The starting design is an antibody Fv that sits mainly against the N-terminal helix of an acyl carrier protein from Streptomycetaceae.

Target: MDQVTERIAAVLTGKFDVPADLITARASFQDLDLDSLSVVELYVTLQEEWGVPLDAEAATGDVTVGELADEVRTLLDGRRPGDD

Starting design: VH: QVQLRESGPGLVKPSQTLSLTCTVSGDSITNYDYFWNWIRQRPGRGLEWIGYILYGGFSNYNPSLRSRIAISLETAKNQLSLRLSSVSAADTAIYYCARLNVIFLRGYIANLFDFWGQGTLVTVSS VL: DIQMTQSPSSLSASVGDRVTITCRASHNIDNQVNWYQQKPGKAPKLLIYAASTLQSGVPSRFSGSGSRTDFTLTISSLQPEDFAAYYCQQSLYTPYTFGQGTRLEIK

The two are predicted to dock like this:
């Protein structure tokens, strides 16, 4: 398991009380029983914590844990000076 | 300041379950910024990561040991525990608990074991 | 699993020497390597993380370099308190894995 996915799982279990055994890369936030406000809060939390420009308007229940992890990894690579 | 301390029996018989506790002071195990880990050092073998748990119960185990490991939190006592079942002489080691910290750097995230307990020797012998 | 191979396994040096320890990862791990020092009977102590960032309170004679698969820990002027075992550790993927260690002994 990679570092980005580990941290997303930590926020889901620690802040949003998502049962740990439900968290997989293919799980959507709707599958994890997050309502639309909670998904927006998740994006804001990750954006503030990581300093990445996540788009809160893309925060929907059909996004999966894996898709969010991929987006965060992409944004982190975009922050590197001069190169990805 | 953060301190970790391992405790438990120093001698365990083969086929029994090894059971250890780590007491955390100076920080809360409910702080989801940190992963709480067990790491062991077998004689002549160096360091082996066993697994972690974080607040809320998310855990991950070394695949080589997964079938025999259970890591849990006792939040009321600010403790984490390790149970390793069906032990043999190969499980004789110094067992450490350690905090994994996550840091954001320019274009990277980093995780690192910044605080370790003093270690406790567990000998598996008949 | 990502294997971490350290070289050398043991090293004899004198106070004041420049010492270099290397670590090779079986896979590209970007800069995600940490270095630890361990003295006999003690827990490991973090020296360097993210290949080259010095942990707070660690003397500036310690430095780290490298990326991808090849990493180096350097002690620029060896002090008596630096005789210990040294371990690299990859932090990119679980299971987290350590090098087999390098014992640094007094000559």
């Amino acid at each position: 398991m990679d570092q980005v996915t580990e941290r997303i799982a930590a926020v889901l279990t620690g802040k949003f009380d998502v049962p740990a055994d439900l968290i997989t890369a293919r799980a959507s936030f709707q599958d994890l029983d997050l309502d639309s406000l909670s998904v927006v809060e998740l994006y804001v939390t990750l954006q503030e914590e990581w300093g990445v420009p996540l788009d809160a308007e893309a925060a929907t229940g059909d996004v999966t844990v894996g898709e969010l992890a991929d987006e965060v990894r992409t944004l982190l690579d975009g922050r590197r000076p001069g190169d990805d | 300041q953060v301190q970790l301390r391992e405790s438990g029996p120093g001698l365990v018989k083969p086929s029994q379950t090894l059971s250890l506790t780590c007491t955390v002071s100076g920080d809360s195990i409910t702080n989801y910024d940190y992963f709480w880990n067990w790491i062991r050092q077998r004689p002549g073998r160096g360091l082996e990561w066993i697994g972690y748990i974080l607040y809320g119960g998310f855990s991950n185990y070394n695949p080589s040991l997964r079938s025999r490991i259970a890591i849990s939190l006792e939040t009321a006592k600010n403790q984490l525990s390790l149970r390793l079942s069906s032990v043999s002489a190969a499980d004789t080691a110094i067992y450490y608990c350690a905090r994994l910290n996550v840091i954001f750097l320019r274009g990277y995230i980093a995780n690192l074991f910044d605080f370790w307990g003093q270690g406790t020797l567990v000998t598996v012998s008949s | 699993d990502i294997q971490m191979t350290q070289s050398p396994s043991s090293l004899s040096a004198s106070v004041g020497d420049r010492v270099t320890i290397t670590c090779r990862a079986s896979h590209n791990i970007d800069n995600q390597v940490n270095w630890y020092q361990q003295k006999p009977g003690k827990a490991p102590k973090l020296l360097i993380y993210a290949a080259s960032t010095l942990q707070s309170g660690v003397p500036s004679r310690f430095s780290g370099s490298g990326s991808r698969t090849d990493f180096t820990l350097t002690i620029s002027s060896l002090q008596p308190e630096d005789f210990a075992a040294y371990y690299c550790q990859q932090s990119l993927y679980t299971p987290y894995t350590f090098g087999q260690g390098t014992r640094l002994e007094i000559k």

Numbering is sequential along each chain. Binder residues are marked heavy or light, and all others belong to the target. The light chain meets Met1 through Gln3, while the heavy chain covers Glu6 through Lys15 and reaches Trp50 with CDR-H3. All structures and binding effects here are computed and would need experiments to confirm them.

## Light position 32

Light Gln32 hydrogen-bonds to Gln3. Does a ring offer more, as in light Q32Y?

Predicted affinity holds steady, so the starting design remains the reference, the best so far. The tyrosine rests against Gln3 and hydrogen-bonds to Arg80, apparently an even trade.

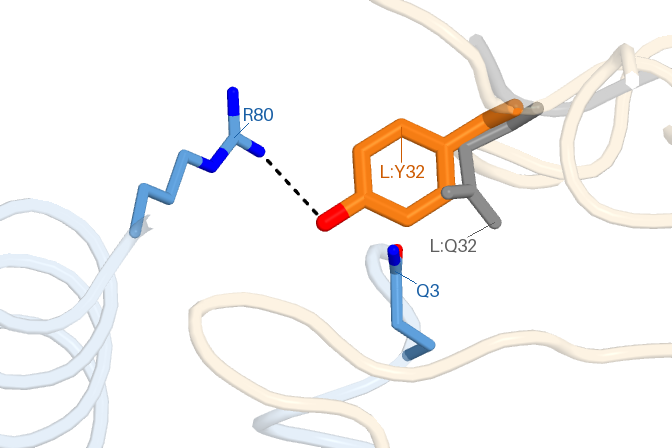
Light Q32Y is shown near Gln3 and Arg80, with the old side chain gray, the new orange and target residues blue. These views use one predicted model apiece and draw its polar contacts as dashes; some don't hold up in repeat predictions, and the text doesn't count them.

## Light position 91

Light Ser91 makes a backbone hydrogen bond with Gln3. What does light S91Y do?

The candidate scores level with the reference and is set aside. Packing against Gln3 replaces the bond.

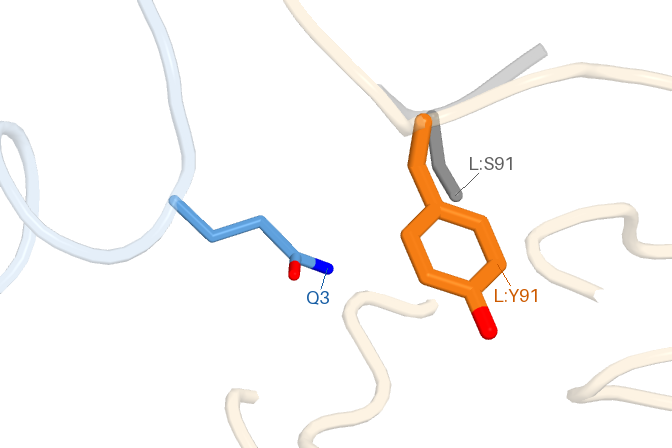
Light S91Y appears beside Gln3.

## Heavy positions 32, 107 and 109

Heavy Tyr32 lies against Val11, Gly14 and Lys15, heavy Gly107 makes a backbone hydrogen bond with Arg80, and heavy Ile109 contacts Gln3, Val4, Trp50 and Leu76. How do heavy Y32A, G107K and I109L fare together?

The modelled interaction gets weaker. None of the new residues can be placed reliably, so contacts cannot explain why.

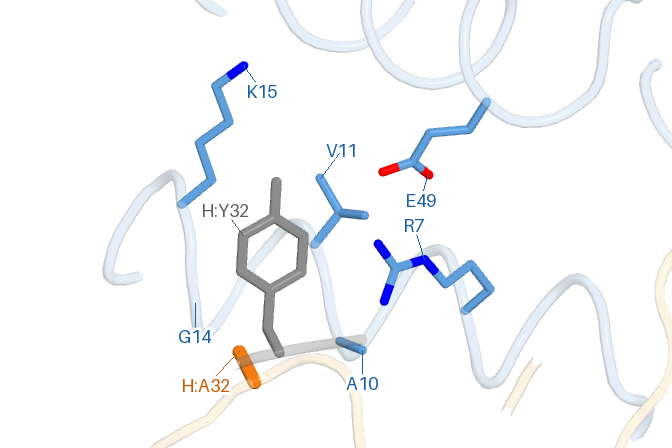
Heavy Y32A is shown with Arg7, Val11, Gly14 and Lys15.

## Heavy position 102

Heavy Val102, in CDR-H3, has no lasting contact with the target. What happens with the bulkier heavy V102W?

Predicted affinity increases sharply, and this becomes the reference. Tryptophan packs against Gln3, Glu6 and Arg7, while light Leu92 gains packing and a backbone hydrogen bond with Gln3. The broad indole probably fills space that valine cannot reach.

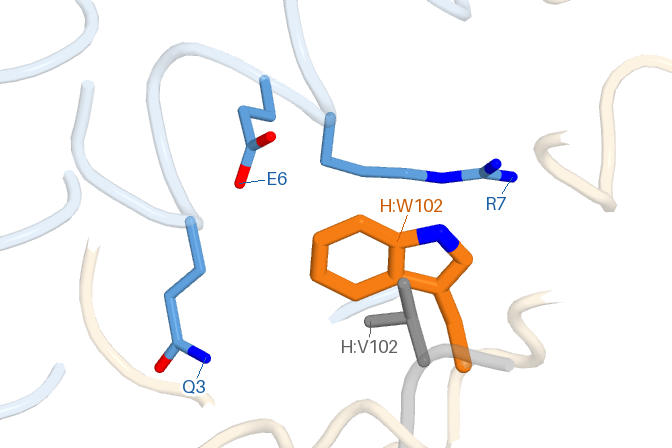
Heavy V102W faces Gln3, Glu6 and Arg7.

## Heavy position 107

Heavy Gly107 now only grazes Leu76, Arg79 and Arg80. Does adding a side chain through heavy G107N matter?

The modelled interaction is essentially unchanged, and the reference stays. Asparagine merely brushes Leu76.

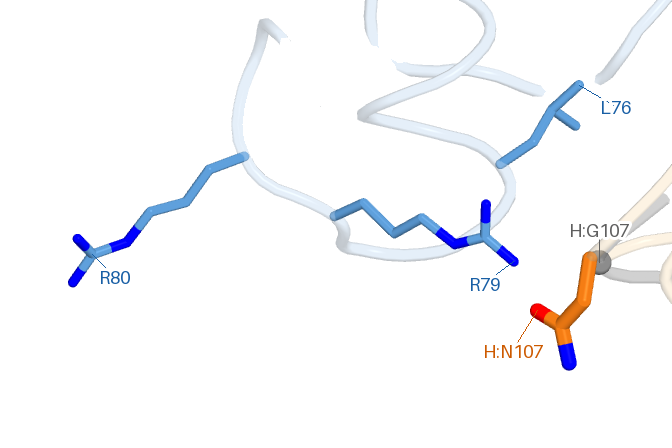
Heavy G107N lies near Leu76, Arg79 and Arg80.

## Heavy positions 32, 35 and 57

Heavy Tyr32 lines the helix, heavy Phe35 covers Glu6 and Ala10, and heavy Gly57 skims Ala20. What comes of combining heavy Y32W, F35H and G57V?

This candidate scores far below the reference. Tryptophan packs against Arg7 but loses Lys15, histidine loses Ala10, and valine hardly reaches Thr13 and Ala20. A poorer fit along the helix is plausible, though no single mutation can be blamed.

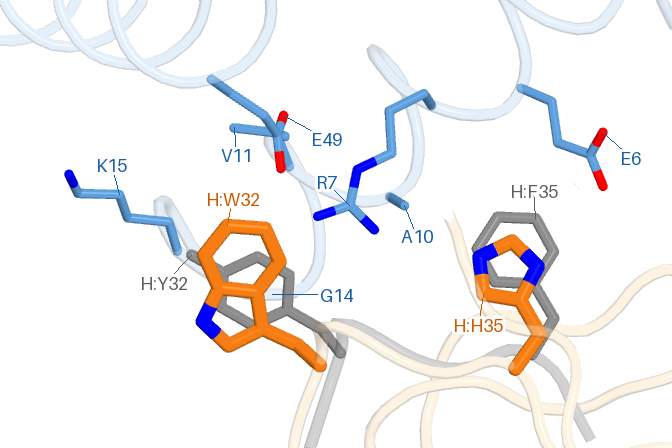
Heavy Y32W and F35H are drawn with Glu6, Arg7, Ala10 and Lys15.

## Heavy position 32

Besides touching Val11, Gly14 and Lys15, heavy Tyr32 makes a backbone hydrogen bond with Arg7. How does heavy Y32V compare?

It is predicted to weaken binding. Valine keeps only Gly14, and a salt bridge between light Asp30 and Arg80 also disappears. The short side chain probably cannot span the surface that tyrosine fits.

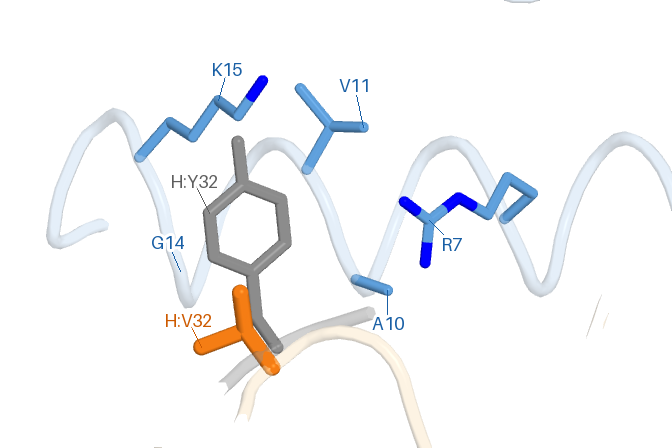
Heavy Y32V appears alongside Arg7, Val11, Gly14 and Lys15.

## Light position 96

Light Tyr96, in CDR-L3, hydrogen-bonds to Glu6. What follows from exchanging its ring for a charge in light Y96R?

The mutation is predicted to stabilize the complex and joins the reference. Arginine forms a salt bridge with Glu6, likely suiting the carboxylate better than a neutral hydroxyl does.

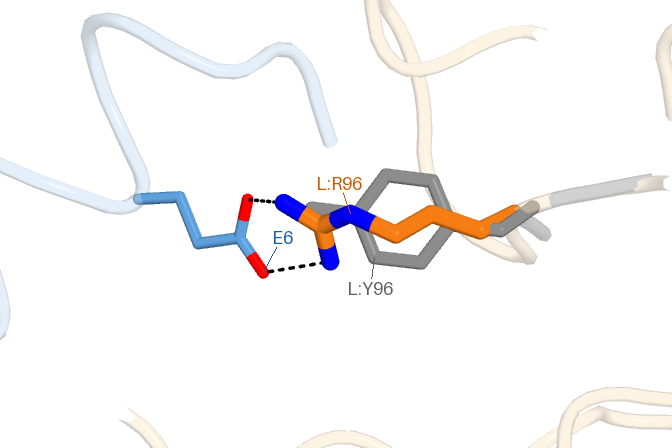
Light Y96R is shown with Glu6.

## Heavy position 111

Heavy Asn111, in CDR-H3, makes only glancing contact with Gln3. What does another arginine bring, through heavy N111R?

Predicted affinity decreases steeply. The arginine's position is uncertain, so crowding is only a guess at the cause.

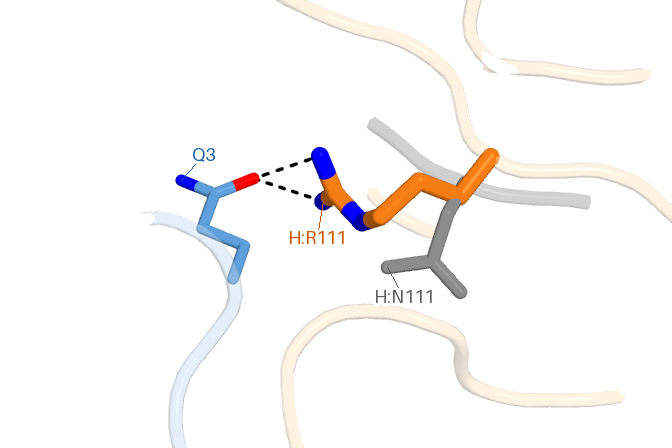
Heavy N111R is drawn with Gln3.

## Heavy position 109

Heavy Ile109 nestles against Gln3, Val4 and Trp50. Does moving its branch with heavy I109L make a difference?

The candidate roughly ties the reference and is not kept. Leucine retains those partners and adds a backbone hydrogen bond with Gln3, suggesting that either hydrophobic shape fits.

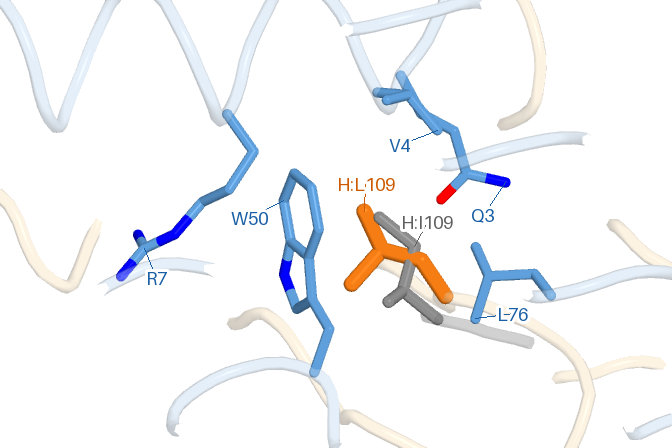
Heavy I109L sits among Gln3, Val4 and Trp50.

## Heavy position 60

Heavy Asn60, in CDR-H2, scarcely reaches Met1 and Glu6. What does heavy N60W change?

Predicted affinity hardly moves, so asparagine stays. Tryptophan only skims Met1, and its bulk seems to find little to pack against.

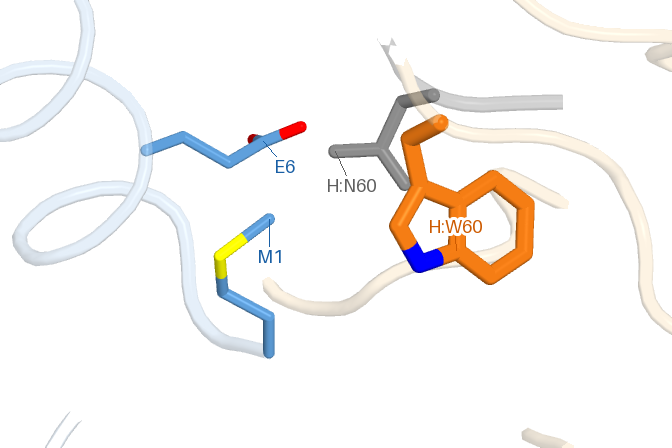
Heavy N60W appears near Met1 and Glu6.

## Heavy positions 52 and 104, light position 92

Heavy Tyr52 hydrogen-bonds to Glu6, heavy Phe104 covers Arg7, Glu49 and Trp50, and light Leu92 holds Gln3. How do heavy Y52E, heavy F104N and light L92K perform?

Together they are predicted to destabilize the complex. Glutamate puts negative charge beside Glu6, asparagine trades packing for a hydrogen bond to the Glu49 backbone, and lysine keeps only the backbone bond with Gln3. Repulsion and lost packing may both contribute.

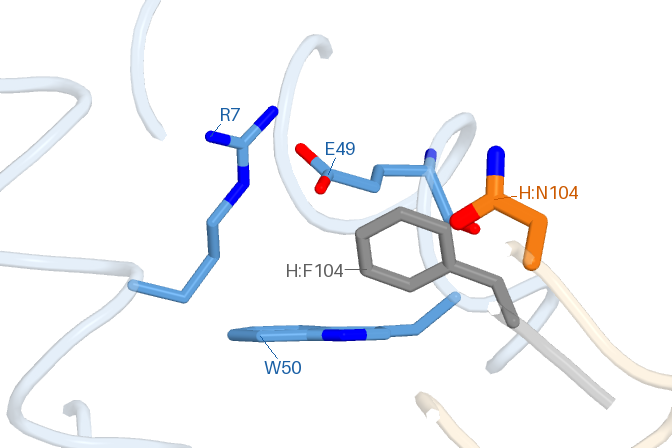
Heavy F104N is shown with Arg7, Glu49 and Trp50.

## Heavy position 58

Heavy Phe58 leans on Met1 and Ala9. Does the hydroxyl of heavy F58Y count for anything?

The modelled interaction is about as strong as before, and the reference stands. Tyrosine keeps both contacts and adds Ala20, so the shared ring probably does the work.

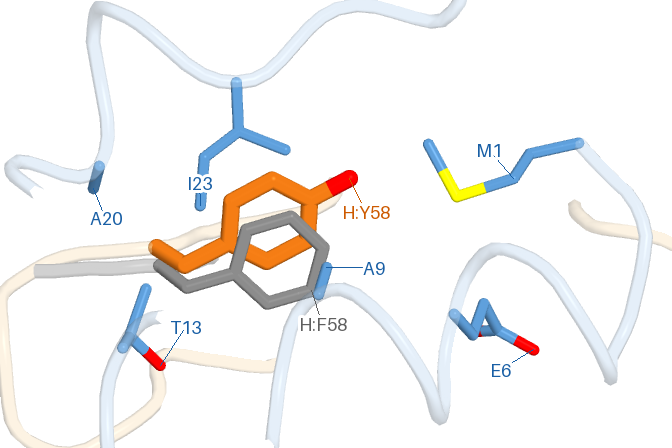
Heavy F58Y lies by Met1, Ala9 and Ala20.

## Heavy position 102 revisited

Heavy Trp102 spans Gln3, Glu6 and Arg7. With light Arg96 present, what does the reversal heavy W102V do?

The modelled interaction gets much weaker. Valine again finds no steady partner, supporting the idea that the indole anchors this region.

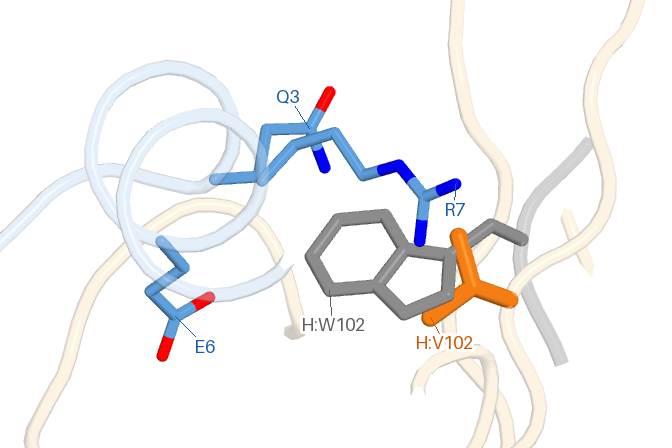
Heavy W102V is drawn with Gln3, Glu6 and Arg7.

## Light position 92

Light Leu92 packs against Gln3, and their backbones hydrogen-bond. How does an acid fare here, in light L92D?

It scores on a par with the reference and is left out. Aspartate keeps the backbone bond, adds another hydrogen bond to Gln3 and forms a salt bridge with Arg73. Lost packing and the cost of shedding water may offset these gains.

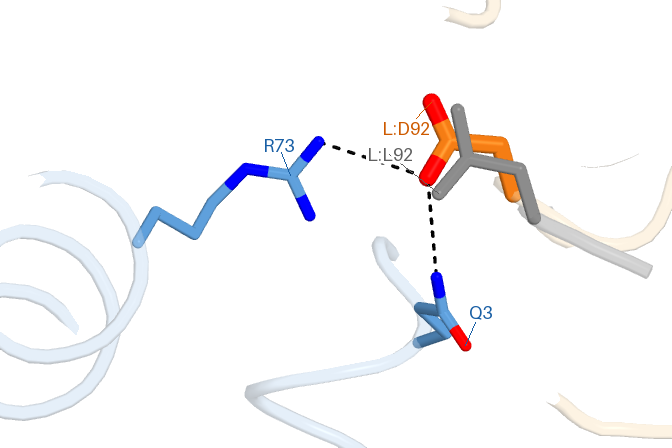
Light L92D appears with Gln3 and Arg73.

## Heavy position 104

Heavy Phe104 rests on Arg7, Glu49 and Trp50. What if heavy F104I removes its ring?

Predicted affinity stays much the same, as does the reference. Isoleucine still contacts Arg7 and Trp50, so aromaticity seems dispensable here.

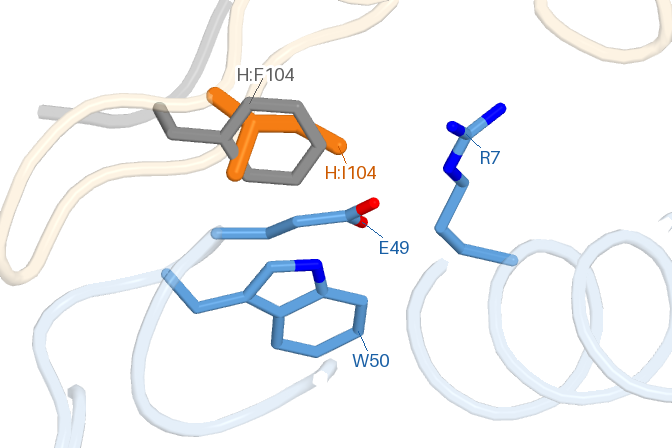
Heavy F104I faces Arg7, Glu49 and Trp50.

## Heavy positions 104, 107 and 109

Heavy Phe104 and heavy Ile109 both touch Trp50, while heavy Gly107 lies loosely by Leu76, Asp77, Arg79 and Arg80. What do heavy F104K, G107N and I109L do together?

They are predicted to strengthen binding, and all three enter the reference. Lysine hydrogen-bonds to the Glu48 backbone, leucine settles against Arg7, Glu49 and Trp50, and asparagine makes only faint contacts. Heavy Trp102 gains Trp50, and heavy Asp33 is no longer close to the like-charged Glu49. Since heavy G107N and I109L were each neutral earlier, the loop may be repacking as a unit.

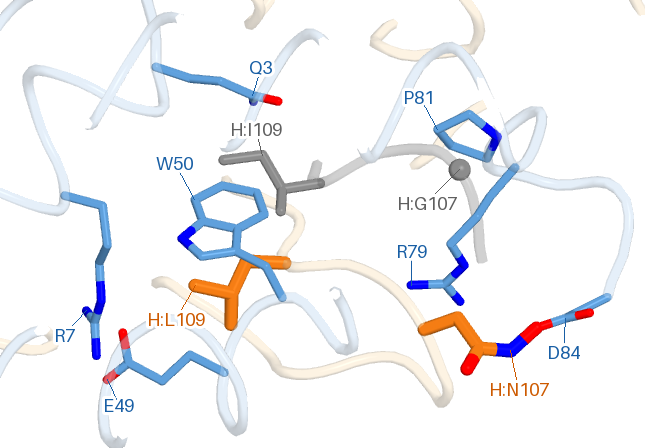
Heavy I109L and G107N are shown with Arg7, Glu49, Trp50 and Arg79.

## Heavy position 107 revisited

Heavy Asn107 just brushes Trp50, Leu76, Arg79 and Asp84. What happens when heavy N107G restores glycine?

The candidate scores below the reference. Glycine gains a backbone hydrogen bond with Trp50, but heavy Trp102 loses Trp50, heavy Lys104 loses Glu48, and heavy Asp33 again approaches Glu49. In this setting, asparagine appears to help indirectly by shaping the loop.

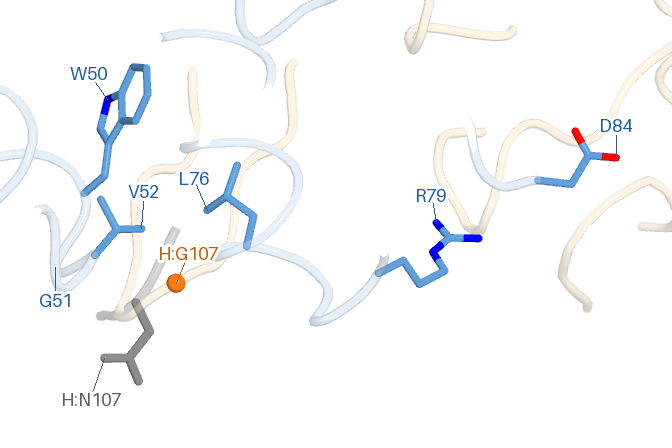
Heavy N107G appears near Trp50, Leu76, Arg79 and Asp84.

## What the target wants

The best design carries heavy V102W, F104K, G107N and I109L with light Y96R. It scores far above the start, and its interface is predicted with confidence.

Final design: VH: QVQLRESGPGLVKPSQTLSLTCTVSGDSITNYDYFWNWIRQRPGRGLEWIGYILYGGFSNYNPSLRSRIAISLETAKNQLSLRLSSVSAADTAIYYCARLNWIKLRNYLANLFDFWGQGTLVTVSS VL: DIQMTQSPSSLSASVGDRVTITCRASHNIDNQVNWYQQKPGKAPKLLIYAASTLQSGVPSRFSGSGSRTDFTLTISSLQPEDFAAYYCQQSLYTPRTFGQGTRLEIK

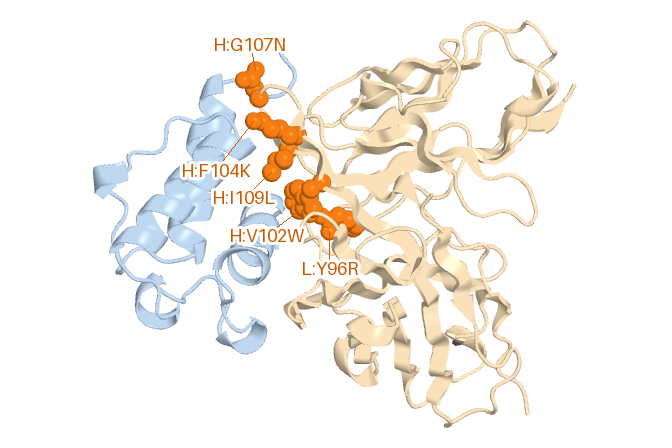
The final complex is shown with the target pale blue, the binder pale orange and mutated side chains as orange spheres.

The predictions favor a close fit along the N-terminal helix: a large aromatic at heavy 102 over Gln3, Glu6 and Arg7, a positive charge at light 96 facing Glu6, and tyrosine at heavy 32. Around these, heavy Asp33 pairs with Arg7, and rings at heavy 35, 52 and 58 line the helix. Near Trp50, they favor heavy Lys104, Asn107 and Leu109 as a set.

They disfavor small side chains at heavy 32 or 102, arginine at heavy 111 and glycine at heavy 107 in the remodelled loop. An acid at heavy 52, beside Glu6, also looks unfavorable, though it appears only in combination. Extra contacts at light 32, light 92 or heavy 58 bring no clear predicted gain.